A phenylalanine, the only aromatic residue in the site, sits between two glycine-bearing turns of a helix on the target, a MazG-like NTP pyrophosphohydrolase domain protein from Streptomyces. The binder is an 80-residue minibinder with two main helices. Every structure and binding outcome here is computed, not measured.

Target sequence: MNSAPWDTVRALAAHFEAAAAARGVHPPQSHVLQVLKIGEEFGEAAQAVIGATGSNPRKGHSHSWDDVHDEVCDVIITGMVALARMRPDAPAYFAEQLALKSARFLP

Starting binder: GSENLTPEEIREKEALLAATRRIRRALRWNLGVPARTKEQLRNEGALQVVPDEIEDMMADTEDAIQAAEDEIEALEDQLA

Each round makes two swaps in the incumbent, the best design so far, and is judged against it. Position numbers refer to the binder; residues written like F42 are the target's.

## Round 1

What follows from A to L at position 64 and E to D at position 71, both in the second helix? The alanine rests against G43 and Q47; the glutamate touches I50 and hydrogen-bonds to S55.

Prediction: The design ranks lower, and the start remains the incumbent. The binder cannot be placed reliably, so contacts offer no explanation.

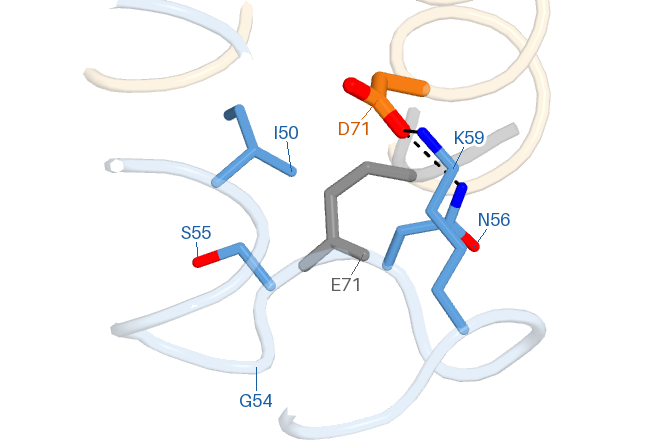
E to D at position 71 near I50, S55 and N56, with the old side chain gray, the new one orange and target residues blue. The close-ups each come from a single predicted structure, whose polar contacts are dashed; the discussion ignores those that don't recur across predictions.

## Round 2

The threonine at position 37, in the first helix, touches L36, while the proline at 51 has no lasting target contact. How do T to F at position 37 and P to V at position 51 fare?

Prediction: Predicted affinity is higher, and both swaps are kept. The phenylalanine meets V32, plausibly covering a nonpolar patch. Valine makes no lasting contact but may suit the second helix better than proline.

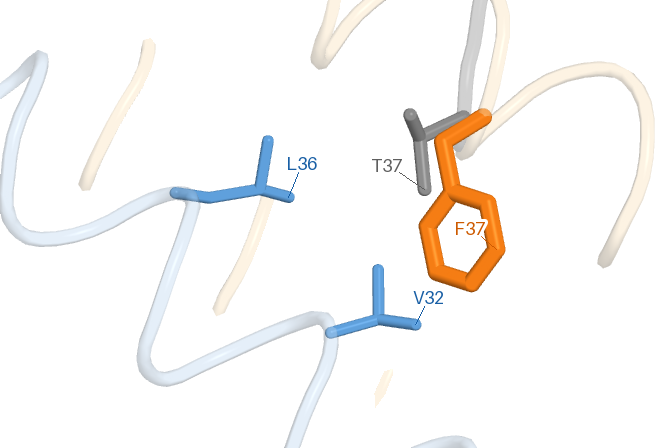
T to F at position 37, beside V32 and L36.

## Round 3

What about P to A at position 34 and D to E at position 77? The proline leans on L36; the aspartate has no regular partner on the target.

Prediction: The predicted effect is positive, making this the incumbent. Alanine only grazes L36, glutamate finds no partner, and the methionine at 57 loses L33. The contacts do not explain the gain, though both new residues generally favor helices.

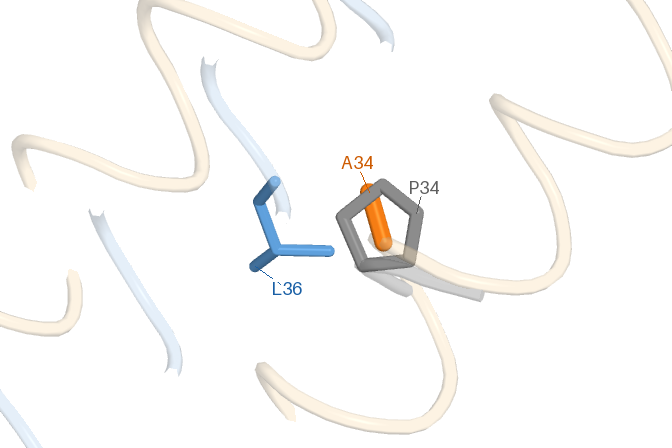
P to A at position 34, beside L36.

## Round 4

The loop leucine at position 47 touches G24, and the aspartate at 70 forms a salt bridge with K59. What do L to F at position 47 and D to P at position 70 bring?

Prediction: This pair ranks lower and is dropped. Phenylalanine keeps G24 and position 57 regains L33, but the salt bridge is gone. Proline, lacking a backbone NH, may also disturb the second helix.

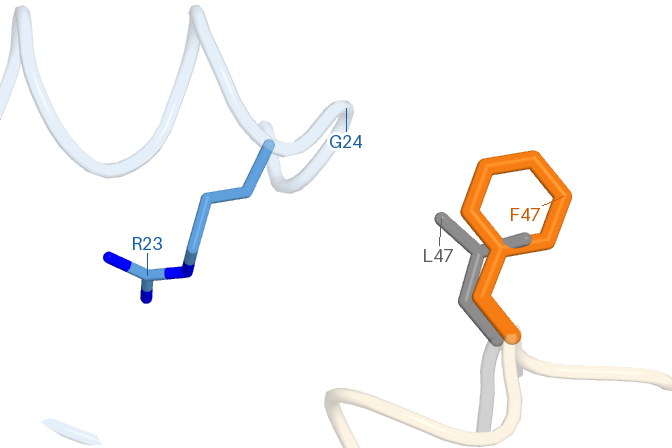
L to F at position 47, near R23 and G24.

## Round 5

Do A to M at position 34 and E to K at position 71 change the ranking? The alanine brushes L36, and the glutamate lies against I50.

Prediction: The ranking is about the same, so the incumbent stays. Methionine reaches E40, while lysine keeps I50 and hydrogen-bonds to the backbone of I50 and T53. A negative charge at 71 appears dispensable.

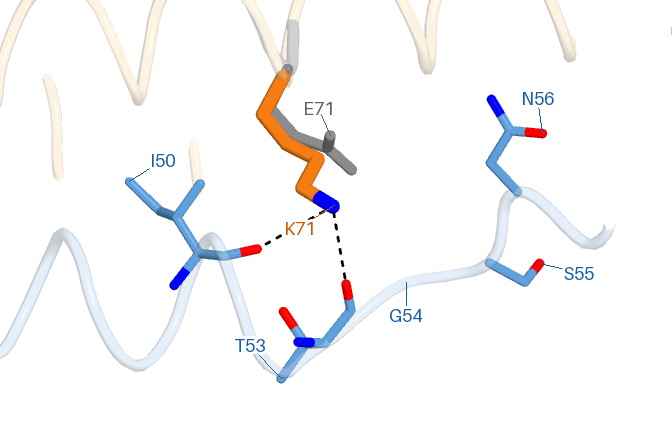
E to K at position 71, near I50, T53 and S55.

## Round 6

The leucine at position 41 only skims Q29 and V32, as the aspartate at 63 does Q47. What comes of L to Y at position 41 and D to K at position 63?

Prediction: Predicted affinity is much higher, and both swaps carry forward. Tyrosine settles against Q29 and V32, suggesting that its broad ring fills space leucine leaves open. Lysine still only skims Q47, but could contribute by offsetting the negative charge around E40 and E44.

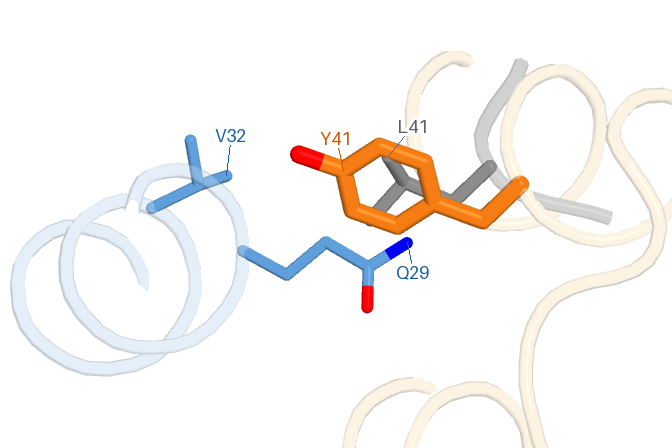
L to Y at position 41, beside Q29 and V32.

## Round 7

How does the design take Y to Q at position 41 and M to H at position 57? The tyrosine covers Q29 and V32; the methionine spans L33, L36, K37 and E40.

Prediction: The predicted effect is strongly negative, and neither swap is kept. Glutamine retains just a faint contact with Q29. Histidine hydrogen-bonds to E40 and the L36 backbone but loses L33. The new bonds seem a poor trade for nonpolar coverage.

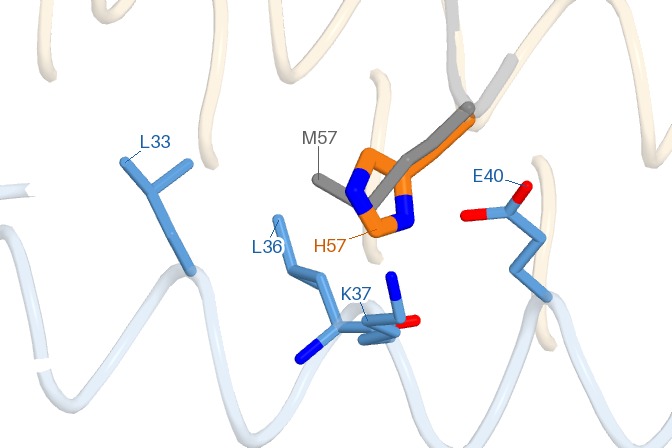
M to H at position 57, among L33, L36, K37 and E40.

## Round 8

In the first helix, the leucine at position 27 lies against F42; the glutamate at 71 engages I50 and S55. What happens with L to R at position 27 and E to D at position 71?

Prediction: The design ranks far lower and is discarded. Arginine leaves F42 to hydrogen-bond with the G43 backbone, and the shorter aspartate loses hold of the target. The binder shifts, also breaking contacts from position 26 to F42, 37 to L36 and 50 to L33. Either swap could remove an anchor.

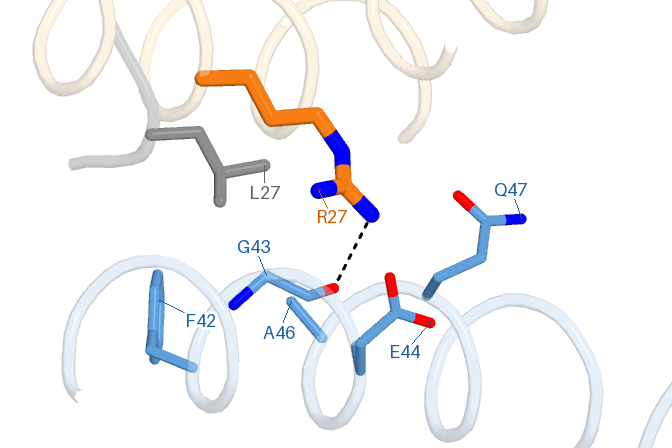
L to R at position 27, near F42, G43 and A46.

## Round 9

Is anything altered by L to F at position 16 and E to N at position 53? The leucine grazes T53, and the glutamate rests on L33.

Prediction: Predicted affinity is essentially unchanged, and the incumbent stands. Phenylalanine meets T53 more fully while asparagine draws back from L33. The effects may cancel, or both may be minor.

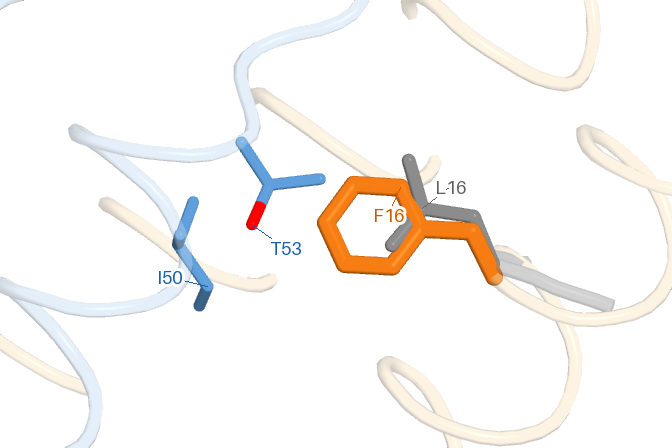
L to F at position 16, near I50 and T53.

## Round 10

The methionine at position 57 stretches across L33, L36, K37 and E40, and the alanine at 64 faces G43 and Q47. Where do M to Y at position 57 and A to L at position 64 lead?

Prediction: Predicted affinity is much lower, so both are rejected. Tyrosine touches L36, G39 and E40 but misses L33 and K37. Leucine keeps alanine's partners, while positions 37 and 54 lose L36. The added bulk may keep the helices from seating closely.

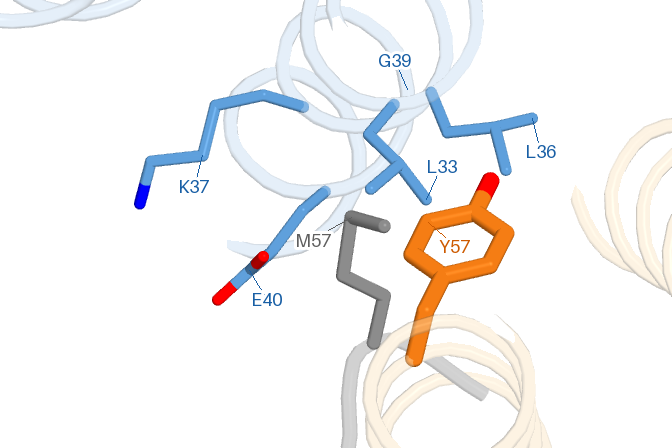
M to Y at position 57, near L33, L36, K37, G39 and E40.

## Round 11

What is the effect of V to I at position 50 and A to E at position 64? The valine contacts V25 and L33; the alanine sits by G43 and Q47.

Prediction: The predicted effect is negative, leaving the incumbent in place. Isoleucine adds Q29. Glutamate hydrogen-bonds to the E44 backbone but brings like charges together, and position 60 loses E40. Repulsion may contribute, though the leucine designs suggest that size also matters at 64.

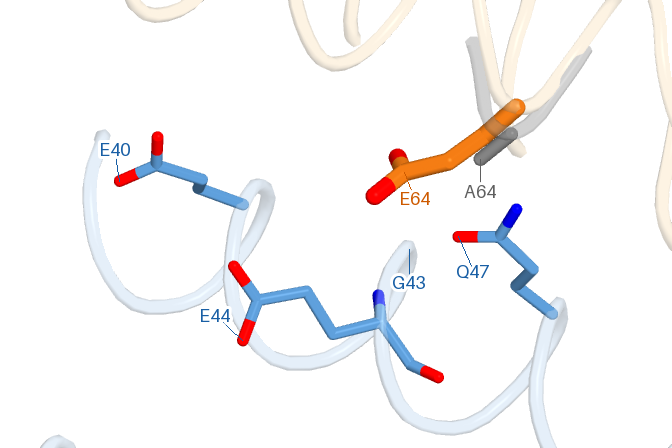
A to E at position 64, near E40, G43, E44 and Q47.

## Round 12

The leucine at position 27 rests on F42, and the alanine at 68 brushes I50. How do L to E at position 27 and A to R at position 68 compare?

Prediction: They rank far lower and are dropped. Glutamate only skims F42, G43 and A46. Arginine lies against I50, but positions 37 and 54 lose L36. As in round 8, a charge at 27 seems ill suited to this nonpolar patch.

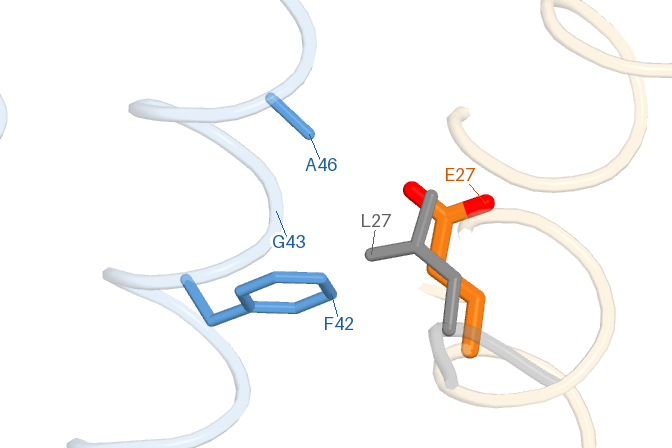
L to E at position 27, near F42, G43 and A46.

## Round 13

What do A to P at position 26 and N to K at position 30 do? Both lie in the first helix, the alanine against F42 and the asparagine lightly touching G39 and F42.

Prediction: Predicted affinity is far lower, and the incumbent holds. Proline keeps F42 and lysine meets G39, so the contacts explain little. Proline may distort the helix, or lysine may crowd it.

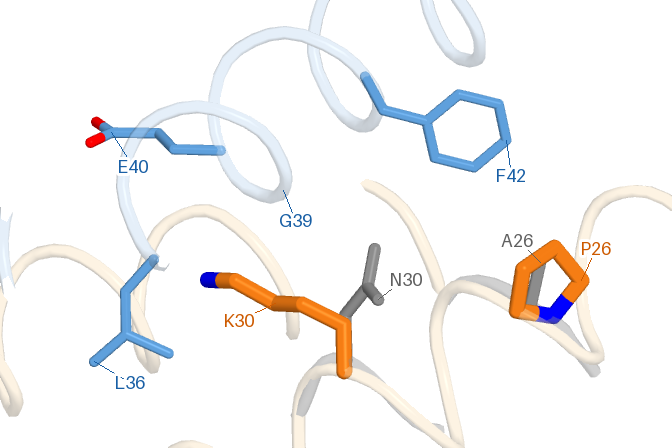
A to P at position 26 and N to K at position 30, near G39 and F42.

## Round 14

The alanine at position 26 touches F42; the aspartate at 60 rests on E40, close to the like charges of E40 and E44. What results from A to G at position 26 and D to N at position 60?

Prediction: The predicted effect is neutral, and neither is adopted. Glycine gives up F42, while asparagine removes the charge clash and hydrogen-bonds to E40. A loss and a gain may balance.

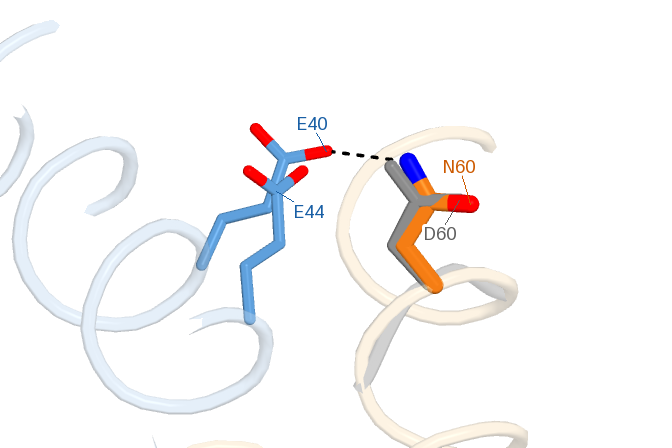
D to N at position 60, beside E40 and E44.

## Round 15

How do A to L at position 26 and I to L at position 54 turn out? The alanine meets F42, and the isoleucine bridges L33 and L36.

Prediction: This design ranks lower and is set aside. The leucine at 26 still touches F42, but the one at 54 reaches only L33. Isoleucine's branching may fit better, or position 26 may have little spare room.

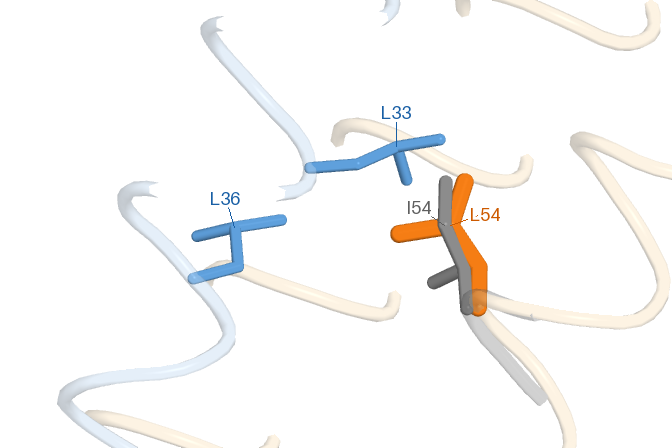
I to L at position 54, beside L33 and L36.

## Round 16

The alanine at position 68 grazes I50; the glutamate at 71 touches I50 and hydrogen-bonds to S55. What follows from A to F at position 68 and E to I at position 71?

Prediction: Predicted affinity is lower, and the incumbent stays. Phenylalanine spreads over A46, Q47 and I50, while isoleucine meets N56 and forfeits the hydrogen bond. Positions 37 and 54 lose L36, and 57 loses E40, suggesting that bulk here unseats contacts farther along.

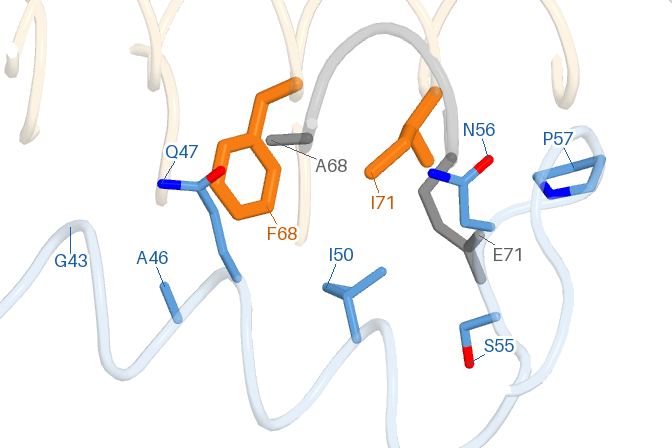
A to F at position 68 and E to I at position 71, near A46, Q47, I50, S55 and N56.

## What this target wants

The best design comes from round 6 and carries the swaps of rounds 2, 3 and 6. It ranks far higher than the start, with a confidently predicted interface.

Final binder: GSENLTPEEIREKEALLAATRRIRRALRWNLGVAARFKEQYRNEGALQVVVDEIEDMMADTEKAIQAAEDEIEALEEQLA

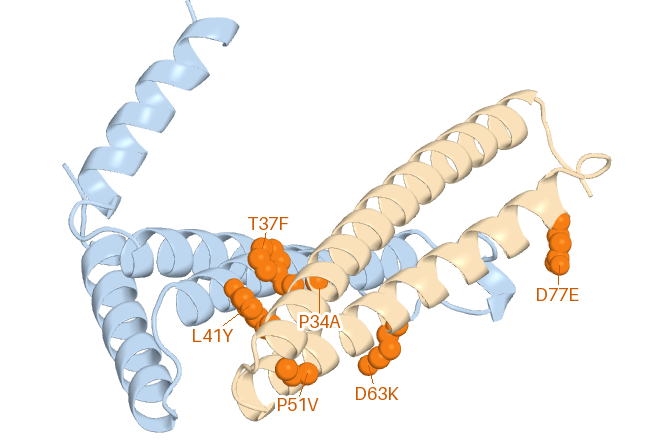
The whole final complex, with the target pale blue, the binder pale orange and side chains that differ from the start as orange spheres.

Because swaps come in pairs, preferences at single positions are inferences. The predictions favor broad nonpolar coverage of the target helix from Q29 to L36: aromatic rings at positions 37 and 41, valine at 50, isoleucine at 54, and a flexible methionine at 57 that extends to K37 and E40.

Farther along, they favor leucine at 27 against F42, small residues at 26, 64 and 68, and a long polar side chain at 71 that can hydrogen-bond to the target near S55.

They disfavor charge at 27, rings at 57, bulk at 64 or 68, and proline at 26 or 70. New contacts alone are a poor guide, since many lower-ranking designs gain some while losing their hold on L33, L36 or F42.